# A nanobody against a TetR family protein

The target is the TetR family transcriptional regulator C-terminal domain-containing protein from Brevibacterium permense.

Target sequence: MLHRRWQQRLSAKRWPEDPRLAIREAWCEALPLDDDRRLETHVWLASSITARSVSARQALGSINEGLDRLCANTIEVYTGRVGDASARTALRAFTDGLALNGIVDPERFTPSVVESSLDLYLDGLQRPDQ

Starting nanobody, numbered sequentially rather than by an antibody scheme: QVQLQESGGGLVEAGGSLRLSCLGSGLISKIMLRGWFRQAPGKEREFVASIRRVGGLINYADSVKGRFTISRDNAKNTVYLQMSSLKPEDTAVYYCAGASLVGERVWGQGTQVTVSS

This is the structural model for those sequences.
């Protein structure tokens, strides 16, 4: 139930025309930046360790597929490069790390630190000489 | 819903040129990146070229760089692929594709390009 809330928000969202702004808004929906998103992130993390029933594993799988798709779409839309598996994996690992630390180390990984870290990473995806 | 429709395929001699068109309809404003893929018989679908709807970022596969040009007309919701210096190895079904930030890629039905030697 809580796992589907961010997917529903993404589906309903009106995206800015500017791809950099759209990407930022989409990832902010998946990061622990307020109480609701902290709860969602907490459930995602706990389920990743403890999901045992078929239905719980399927719900977790659906969320992870959504995150993987958002990574792939982010890399494609922002860089124009298709099939860059390394960039997708790196983005997933980075954003999972922000989500994890926003829950387990919230005094250091405050919302503003998480947001500025995301911005720094996304800006680094640009290719100045291309 | 977004629909993509290709046109302009056909038979051409090696060294010749073709121009493919990809008309978008429906909620096309949700598509942030459009591009072309191709699939030769027995091979995996491979990337050819892409163009971002905003900002004009363009990418080409190495195998077509310098020979193919992608362009767009946003007022007509159309993306073009100008193919020049065609080779027999360019023979494939060419698919238009569209990507948005959320959801799966949207595909057209494909258009056959055949380059005779």
């Amino acid at each position: 139930m809580l796992h589907r809330r961010w997917q529903q928000r993404l589906s309903a969202k009106r995206w800015p025309e500017d791809p950099r702004l759209a990407i930022r808004e989409a990832w902010c929906e998946a990061l622990p930046l307020d109480d609701d998103r902290r709860l969602e992130t907490h459930v995602w993390l706990a389920s990743s360790i403890t999901a045992r029933s078929v239905s719980a594993r399927q719900a977790l799988g659906s969320i992870n597929e959504g995150l993987d798709r958002l990574c792939a779409n982010t890399i494609e839309v922002y860089t124009g490069r298709v099939g860059d598996a390394s960039a997708r994996t790196a983005l997933r690992a980075f954003t999972d790390g922000l989500a994890l630390n926003g829950i387990v180390d919230p005094e250091r990984f405050t919302p503003s630190v998480v947001e500025s870290s995301l911005d720094l990473y996304l800006d680094g995806l640009q290719r100045p000489d291309q | 819903q977004v629909q993509l429709q290709e046109s302009g395929g056909g038979l051409v001699e090696a060294g010749g040129s073709l121009r493919l068109s990809c008309l978008g309809s429906g909620l096309i404003s949700k598509i942030m990146l459009r591009g072309w893929f191709r699939q030769a018989p027995g091979k995996e679908r491979e990337f050819v070229a892409s163009i971002r709807r905003v900002g004009g970022l363009i990418n080409y596969a190495d195998s077509v760089k310098g020979r193919f040009t992608i362009s767009r007309d946003n007022a007509k919701n159309t993306v073009y692929l100008q193919m020049s210096s065609l080779k027999p190895e360019d023979t494939a079904v060419y698919y238009c594709a569209g990507a948005s930030l959320v959801g799966e890629r949207v595909w057209g039905q494909g258009t056959q390009v055949t380059v005779s030697s």

All structures and rankings here come from computational predictions, not from measured binding.

## CDR1 and the start of CDR3

Problem: Round 1 applies Ile28Thr + Ala99Leu to the binder. Ile28 in CDR1 has no steady target contact, and Ala99 in CDR3 only grazes target Glu76 and Val77. How does the pair compare with the start?

Solution: It ranks better and becomes the working design. Thr28 stays out of contact, while Leu99 rests against target Asn73 and Glu76. The longer side chain probably covers this helix more fully, though neither substitution is tested alone.

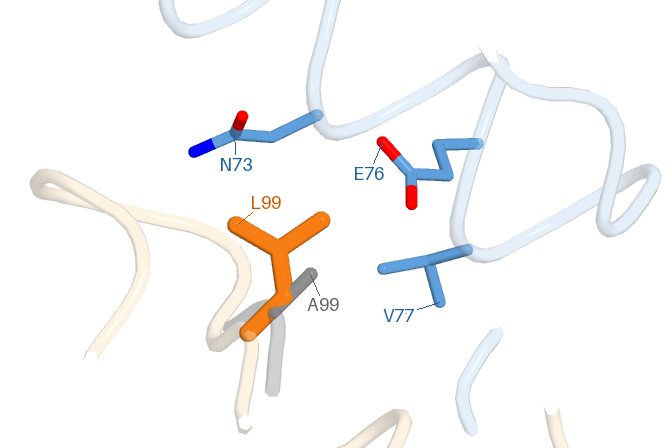
Ala99Leu beside target Asn73, Glu76 and Val77, with the old side chain gray, the new one orange and target residues blue. In every panel, a dashed line is a polar contact in that particular model; the discussion ignores those that don't recur across predictions.

Problem: Round 2 tries Met32Tyr in CDR1, where methionine touches target Trp15, Ala22 and Val77. What does an aromatic ring do here?

Solution: The ranking is about the same, so Met32 stays. Tyrosine keeps those partners, reaches target Pro19 and hydrogen-bonds to the backbone of target Pro16. However, binder Arg53 loses its salt bridge to target Glu17, which may offset the gains.

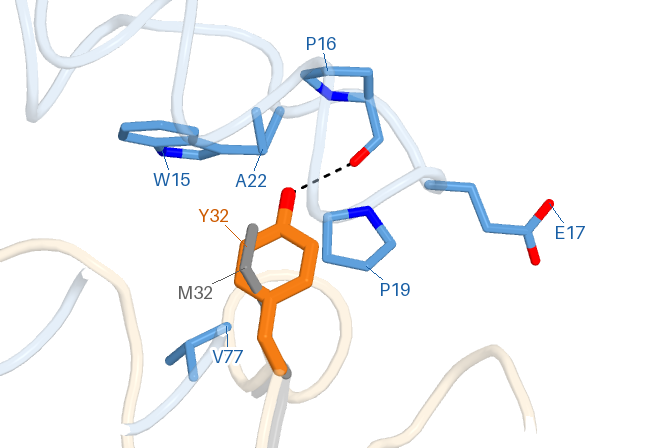
Met32Tyr among target Trp15, Pro16, Glu17, Pro19, Ala22 and Val77.

## CDR3 against the target helices

Problem: Round 3 tests Leu57Thr + Leu101Asp. Leu57 in CDR2 touches target Thr79 and Pro128. Leu101 in CDR3 sits among target Ala22, Ile23, Ala26, Leu70 and Thr74, its backbone hydrogen-bonded to Asn73. How do polar replacements fare?

Solution: Predicted affinity decreases, and both are dropped. The nanobody docks differently, with Thr57 out of contact and Asp101 just brushing target Ala26 and Leu70. Burying a charge in a hydrophobic pocket is probably costly, though Leu57Thr may contribute.

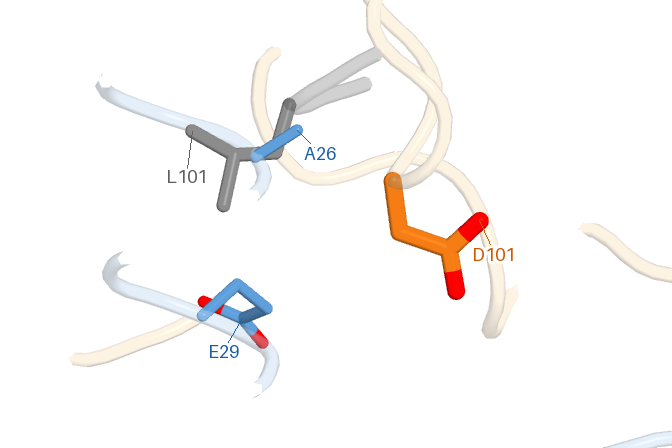
Leu101Asp near target Ala26 and Glu29, with the two binders overlaid.

Problem: Round 4 makes Leu101Tyr alone, replacing the leucine lodged between target Ile23, Leu70 and their neighbors. What follows?

Solution: The variant ranks far worse and is discarded. No reliable binding arrangement emerges, so its contacts are unknown. The pocket may be too tight for a long, rigid ring with a polar tip.

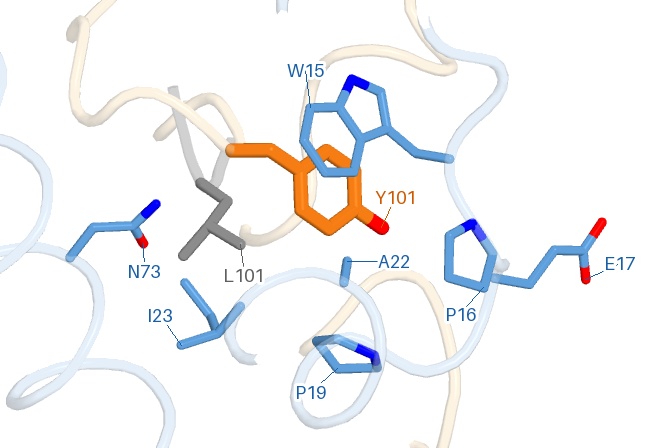
Leu101Tyr with target Trp15, Pro19, Ala22, Ile23 and Asn73.

Problem: Round 5 combines Leu33Phe + Leu101Ile. Leu33 in CDR1 lies against target Glu76 and Val77, and Leu101 fills the same pocket as before. What happens when both stay hydrophobic?

Solution: The pair is predicted to diminish binding greatly, so both leucines remain. The complex cannot be modelled with confidence. Shape may matter, since isoleucine branches nearer the backbone and phenylalanine is bulkier, but their effects cannot be separated.

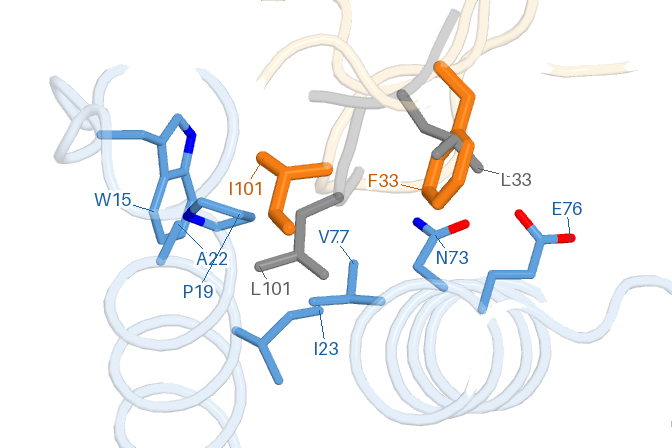
Leu33Phe + Leu101Ile with target Trp15, Ala22, Ile23, Glu76 and Val77.

Problem: Round 6 introduces Arg105Tyr in CDR3, where arginine forms a salt bridge with target Glu76. How does tyrosine compare?

Solution: Predicted affinity decreases sharply, and Arg105 is kept. The variant has no dependable placement on the target. Neutral tyrosine cannot replace the charge pair, which may help anchor the loop.

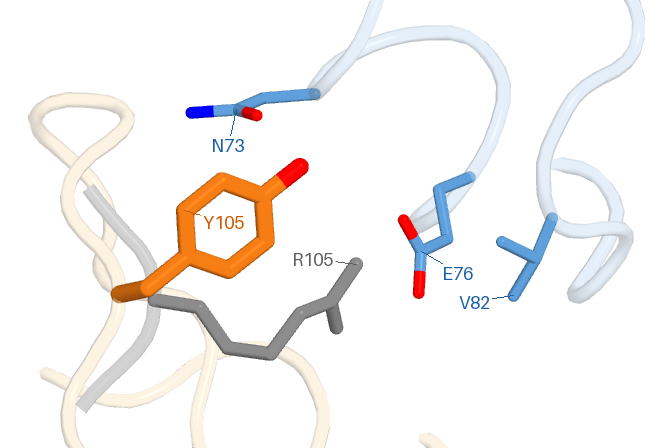
Arg105Tyr overlaid on the working design's pose, near target Asn73, Glu76 and Val82.

## CDR2 and the target backbone

Problem: Round 7 makes Asn59Arg. The asparagine hydrogen-bonds to the backbone of target Thr79 and touches Gly80. What does a long, positive side chain do?

Solution: It ranks far worse and is rejected. Arg59 touches target Gly80 and Arg81, bringing like charges together, and the hydrogen bond disappears. Binder Leu101 also loses target Ala26 and Leu70. Repulsion and extra bulk are plausible causes.

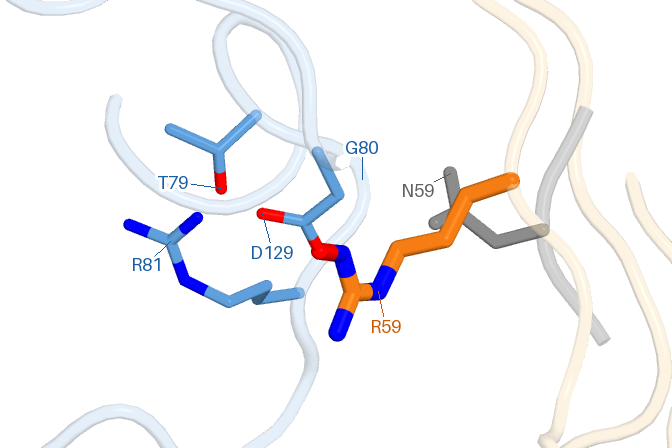
Asn59Arg beside target Thr79, Gly80, Arg81 and Asp129.

Problem: Round 8 tests Arg52Asn. The arginine lies against target Pro19 and Val77 and hydrogen-bonds to the backbone of Val77 and Tyr78. How does a shorter polar residue fare?

Solution: A large decrease in predicted affinity leaves Arg52 in place. The modelled complex is too uncertain to assign contacts. Asparagine can donate hydrogen bonds, but probably cannot reach the same backbone groups.

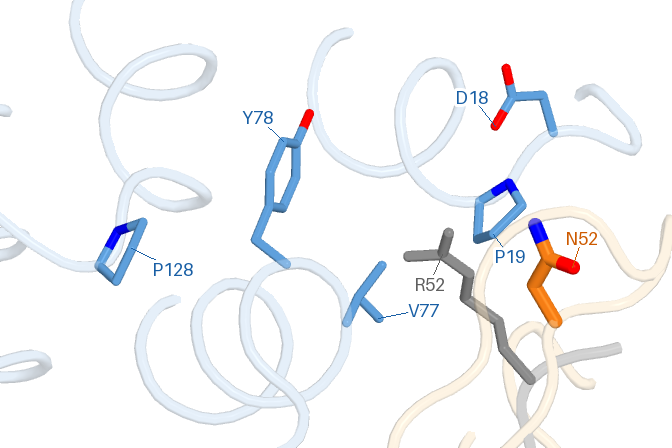
Arg52Asn with target Asp18, Pro19, Val77 and Tyr78.

## Around target Asn73

Problem: Round 9 brings Gly103Asp to CDR3. The glycine's backbone hydrogen-bonds to target Asn73. What comes of adding an acidic side chain?

Solution: It is predicted to boost binding and joins the working design. Asp103 keeps the backbone bond. Elsewhere, binder Lys30 bonds to the backbone of target Ser11, binder Leu101 trades target Ala26 and Leu70 for Val77, and binder Asn59 loses its bond to target Thr79. Aspartate may restrain the flexible loop, but the contacts offer no clear explanation.

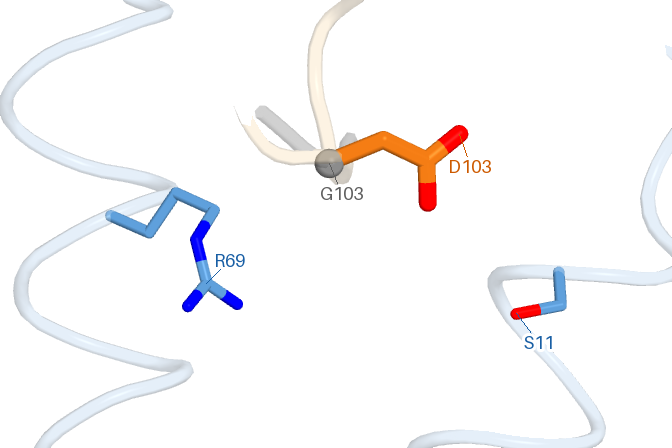
Gly103Asp with target Ser11 and Arg69.

Problem: Round 10 tries Leu99Lys, where leucine rests on target Asn73 and Glu76. How does a positive charge fare there?

Solution: The design ranks far worse, so Leu99 stays. Lysine retains both contacts and adds a hydrogen bond to target Asn73 and a salt bridge to Glu76, so contacts do not explain the drop. Stripping water from its charge may cost more than these bonds repay.

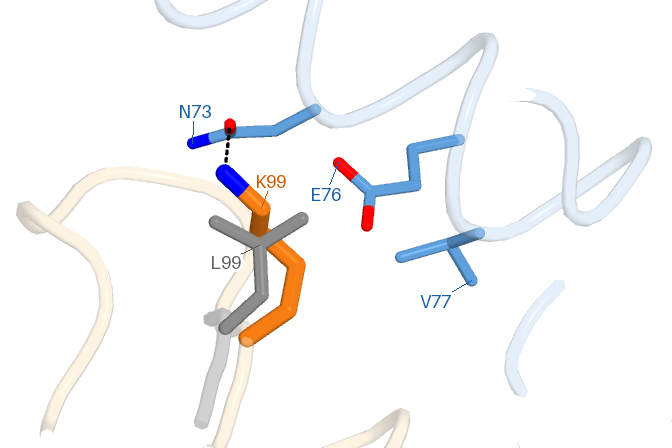
Leu99Lys against target Asn73, Glu76 and Val77.

## From target Glu76 to Gly80

Problem: Round 11 pairs Ile58Gln + Asn59Tyr in CDR2. Ile58 has no lasting target contact, and Asn59 now touches only target Gly80. What is the result?

Solution: The pair ranks worse and is set aside. Gln58 makes no steady contact, while Tyr59 touches target Thr79 and Gly80 and bonds to the backbone of Val77 and Tyr78. Meanwhile, binder Met32 and Leu33 lose target Val77, and binder Arg52 loses target Pro19. The ring may displace its neighbors, although Ile58Gln could also matter.

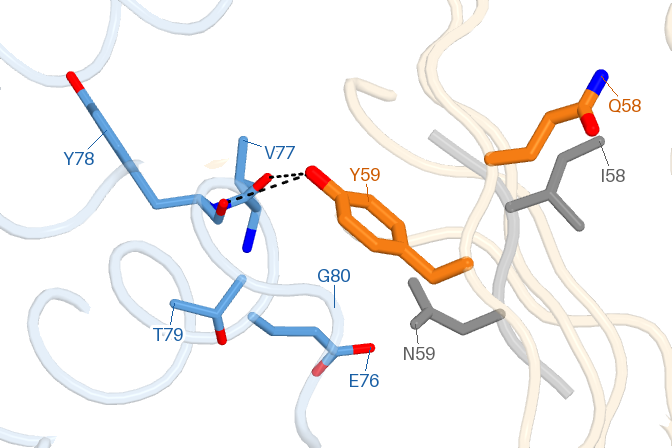
Ile58Gln + Asn59Tyr beside target Val77, Tyr78, Thr79 and Gly80.

Problem: Round 12 makes Arg105Thr, at the arginine paired with target Glu76. How does a small polar residue compare?

Solution: Predicted affinity decreases steeply, and arginine is retained. Thr105 has no steady partner, and nearby packing shifts, with binder Leu99 losing target Asn73. Together with the tyrosine result, this suggests that the site needs arginine's charge and reach.

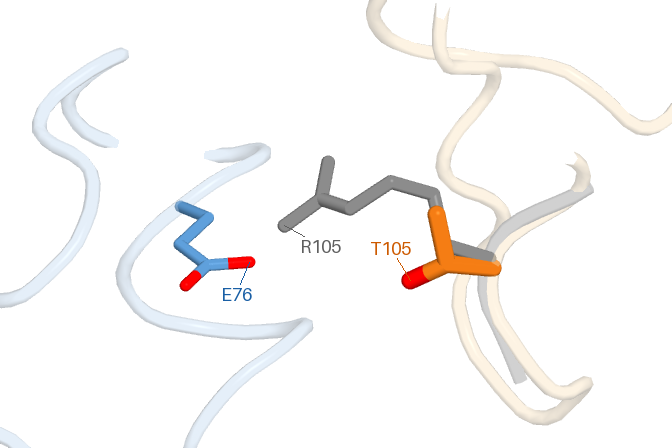
Arg105Thr near target Glu76.

Problem: Round 13 tests Leu33Trp, where leucine contacts target Glu76 and Val77. What does the larger hydrophobic surface do?

Solution: It is predicted to diminish binding and is not adopted. Trp33 keeps target Val77 but loses Glu76, while framework Phe37 gains contact with target Val82. The broad ring probably fits this helix end less well than leucine.

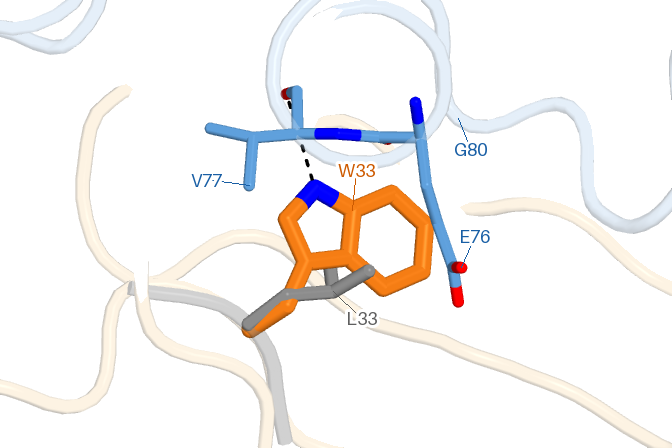
Leu33Trp with target Glu76, Val77 and Gly80.

Problem: Round 14 applies Leu33Ile + Arg52Lys. Leu33 touches target Glu76 and Val77, while Arg52 meets target Pro19 and Val77 and bonds to the backbone of Val77 and Tyr78. How do these conservative substitutions rank?

Solution: They rank far worse, and neither is kept. Ile33 preserves leucine's contacts. Lys52 holds on to target Val77, but loses Pro19 and the Tyr78 bond and sits near positively charged target Arg20. Losing arginine's broad hydrogen-bonding group seems the likelier cause, though it is not isolated.

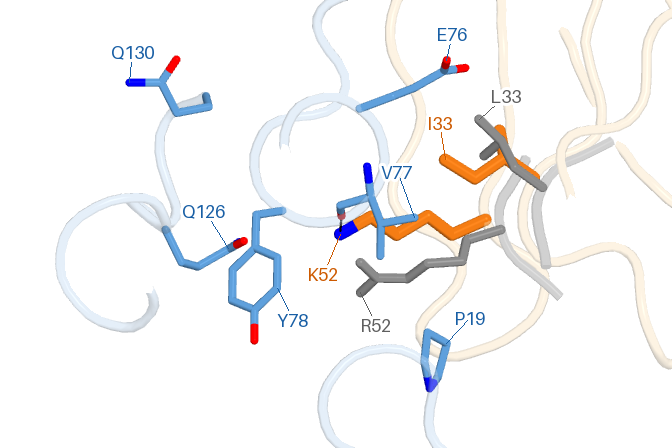
Leu33Ile + Arg52Lys with target Pro19, Glu76, Val77 and Tyr78.

## Around target Trp15

Problem: Round 15 repeats Met32Tyr, now with Asp103 in the binder. Methionine here touches target Ala22 and Val77. What happens in this setting?

Solution: Predicted affinity increases, and Tyr32 enters the working design. It keeps both partners, adds target Trp15 and Pro19, and bonds to the backbone of Pro16. Binder Leu101 and Val102 also gain target Trp15, while binder Lys30 loses its bond to target Ser11. Methionine no longer reaches Trp15 in this background, so tyrosine may have more to add than in round 2.

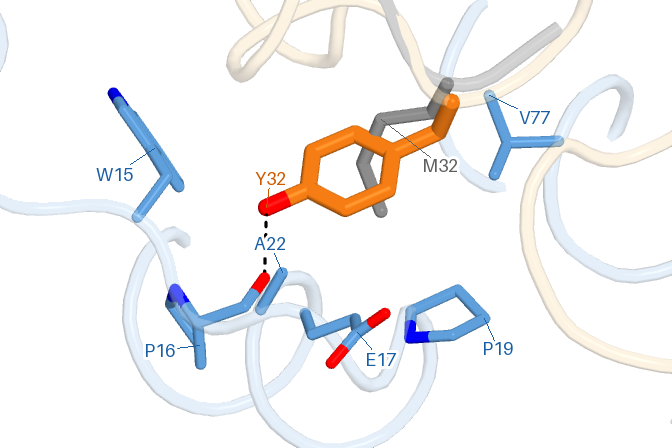
Met32Tyr with target Trp15, Pro16, Pro19, Ala22 and Val77.

Problem: Round 16 tries Tyr32Ser + Asp103Pro. Tyr32 contacts target Trp15, Pro16, Pro19, Ala22 and Val77, and the backbone of binder Asp103 bonds to target Asn73. What is the effect?

Solution: The pair is predicted to diminish binding severely and is dropped. No trustworthy docking is found. Serine lacks the ring's surface, and proline has no backbone NH to donate, so either could be responsible.

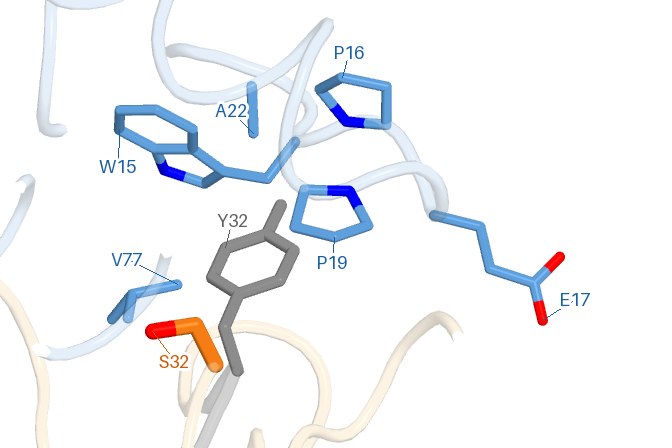
Tyr32Ser overlaid on the working design's pose, among target Trp15, Pro16, Pro19, Ala22 and Val77.

Problem: Round 17 makes Val102Ile in CDR3, where valine touches target Leu10 and Trp15. What does an extra carbon do?

Solution: The ranking is essentially unchanged, so Val102 stays. Isoleucine meets the same target residues, suggesting that the added bulk fits but finds nothing new to cover.

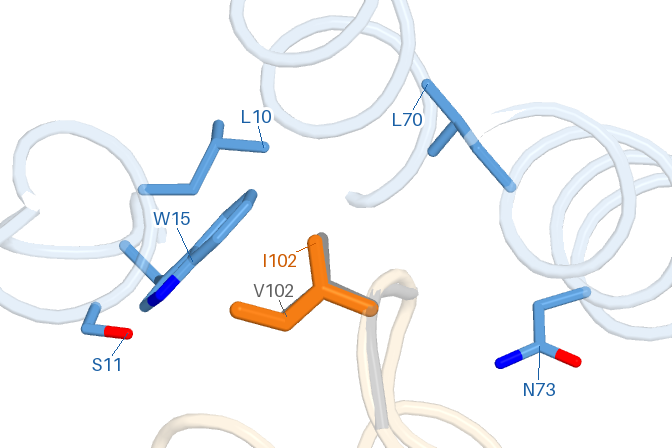
Val102Ile near target Leu10, Ser11, Trp15, Leu70 and Asn73.

## The whole interface

The best design comes from round 15 and carries Ile28Thr + Met32Tyr + Ala99Leu + Gly103Asp. It ranks far better than the start, and its interface is predicted with confidence.

Final sequence: QVQLQESGGGLVEAGGSLRLSCLGSGLTSKIYLRGWFRQAPGKEREFVASIRRVGGLINYADSVKGRFTISRDNAKNTVYLQMSSLKPEDTAVYYCAGLSLVDERVWGQGTQVTVSS

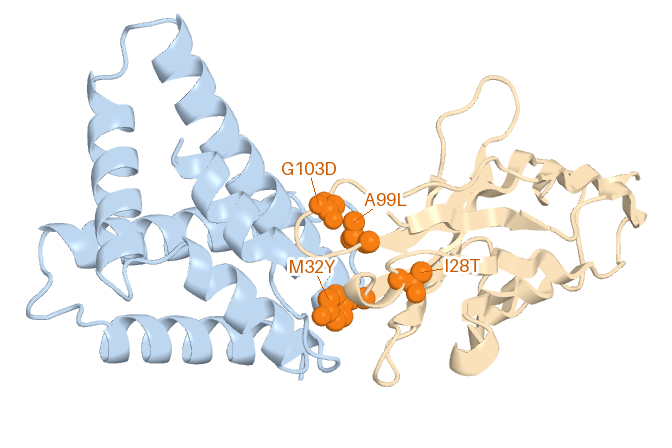
The final complex, with the target pale blue, the binder pale orange and side chains that differ from the start as orange spheres.

The predictions favor closely fitted hydrophobic side chains. Binder Leu101 sits among target Trp15, Ala22, Ile23 and Val77, while binder Leu33 and Leu99 cover the helix around target Glu76 and Val77. Tyrosine at binder position 32 helps beside target Trp15 once Asp103 is present, and valine or isoleucine serves at position 102.

The favored polar contacts join binder Arg52 to the backbone of target Val77 and Tyr78, binder Arg105 to target Glu76, and the backbone of binder residues 100, 101 and 103 to target Asn73. Binder Glu104 also pairs with target Arg69, though no round tests it.

The predictions argue against tyrosine at binder position 101, tryptophan at 33, lysine at 99, arginine at 59, and replacing Arg52 or Arg105. Paired substitutions also cast doubt on aspartate or isoleucine at 101, tyrosine at 59, serine at 32 and proline at 103. An added hydrogen bond or salt bridge does not by itself raise predicted affinity, so each side chain is best judged together with its effect on its neighbors.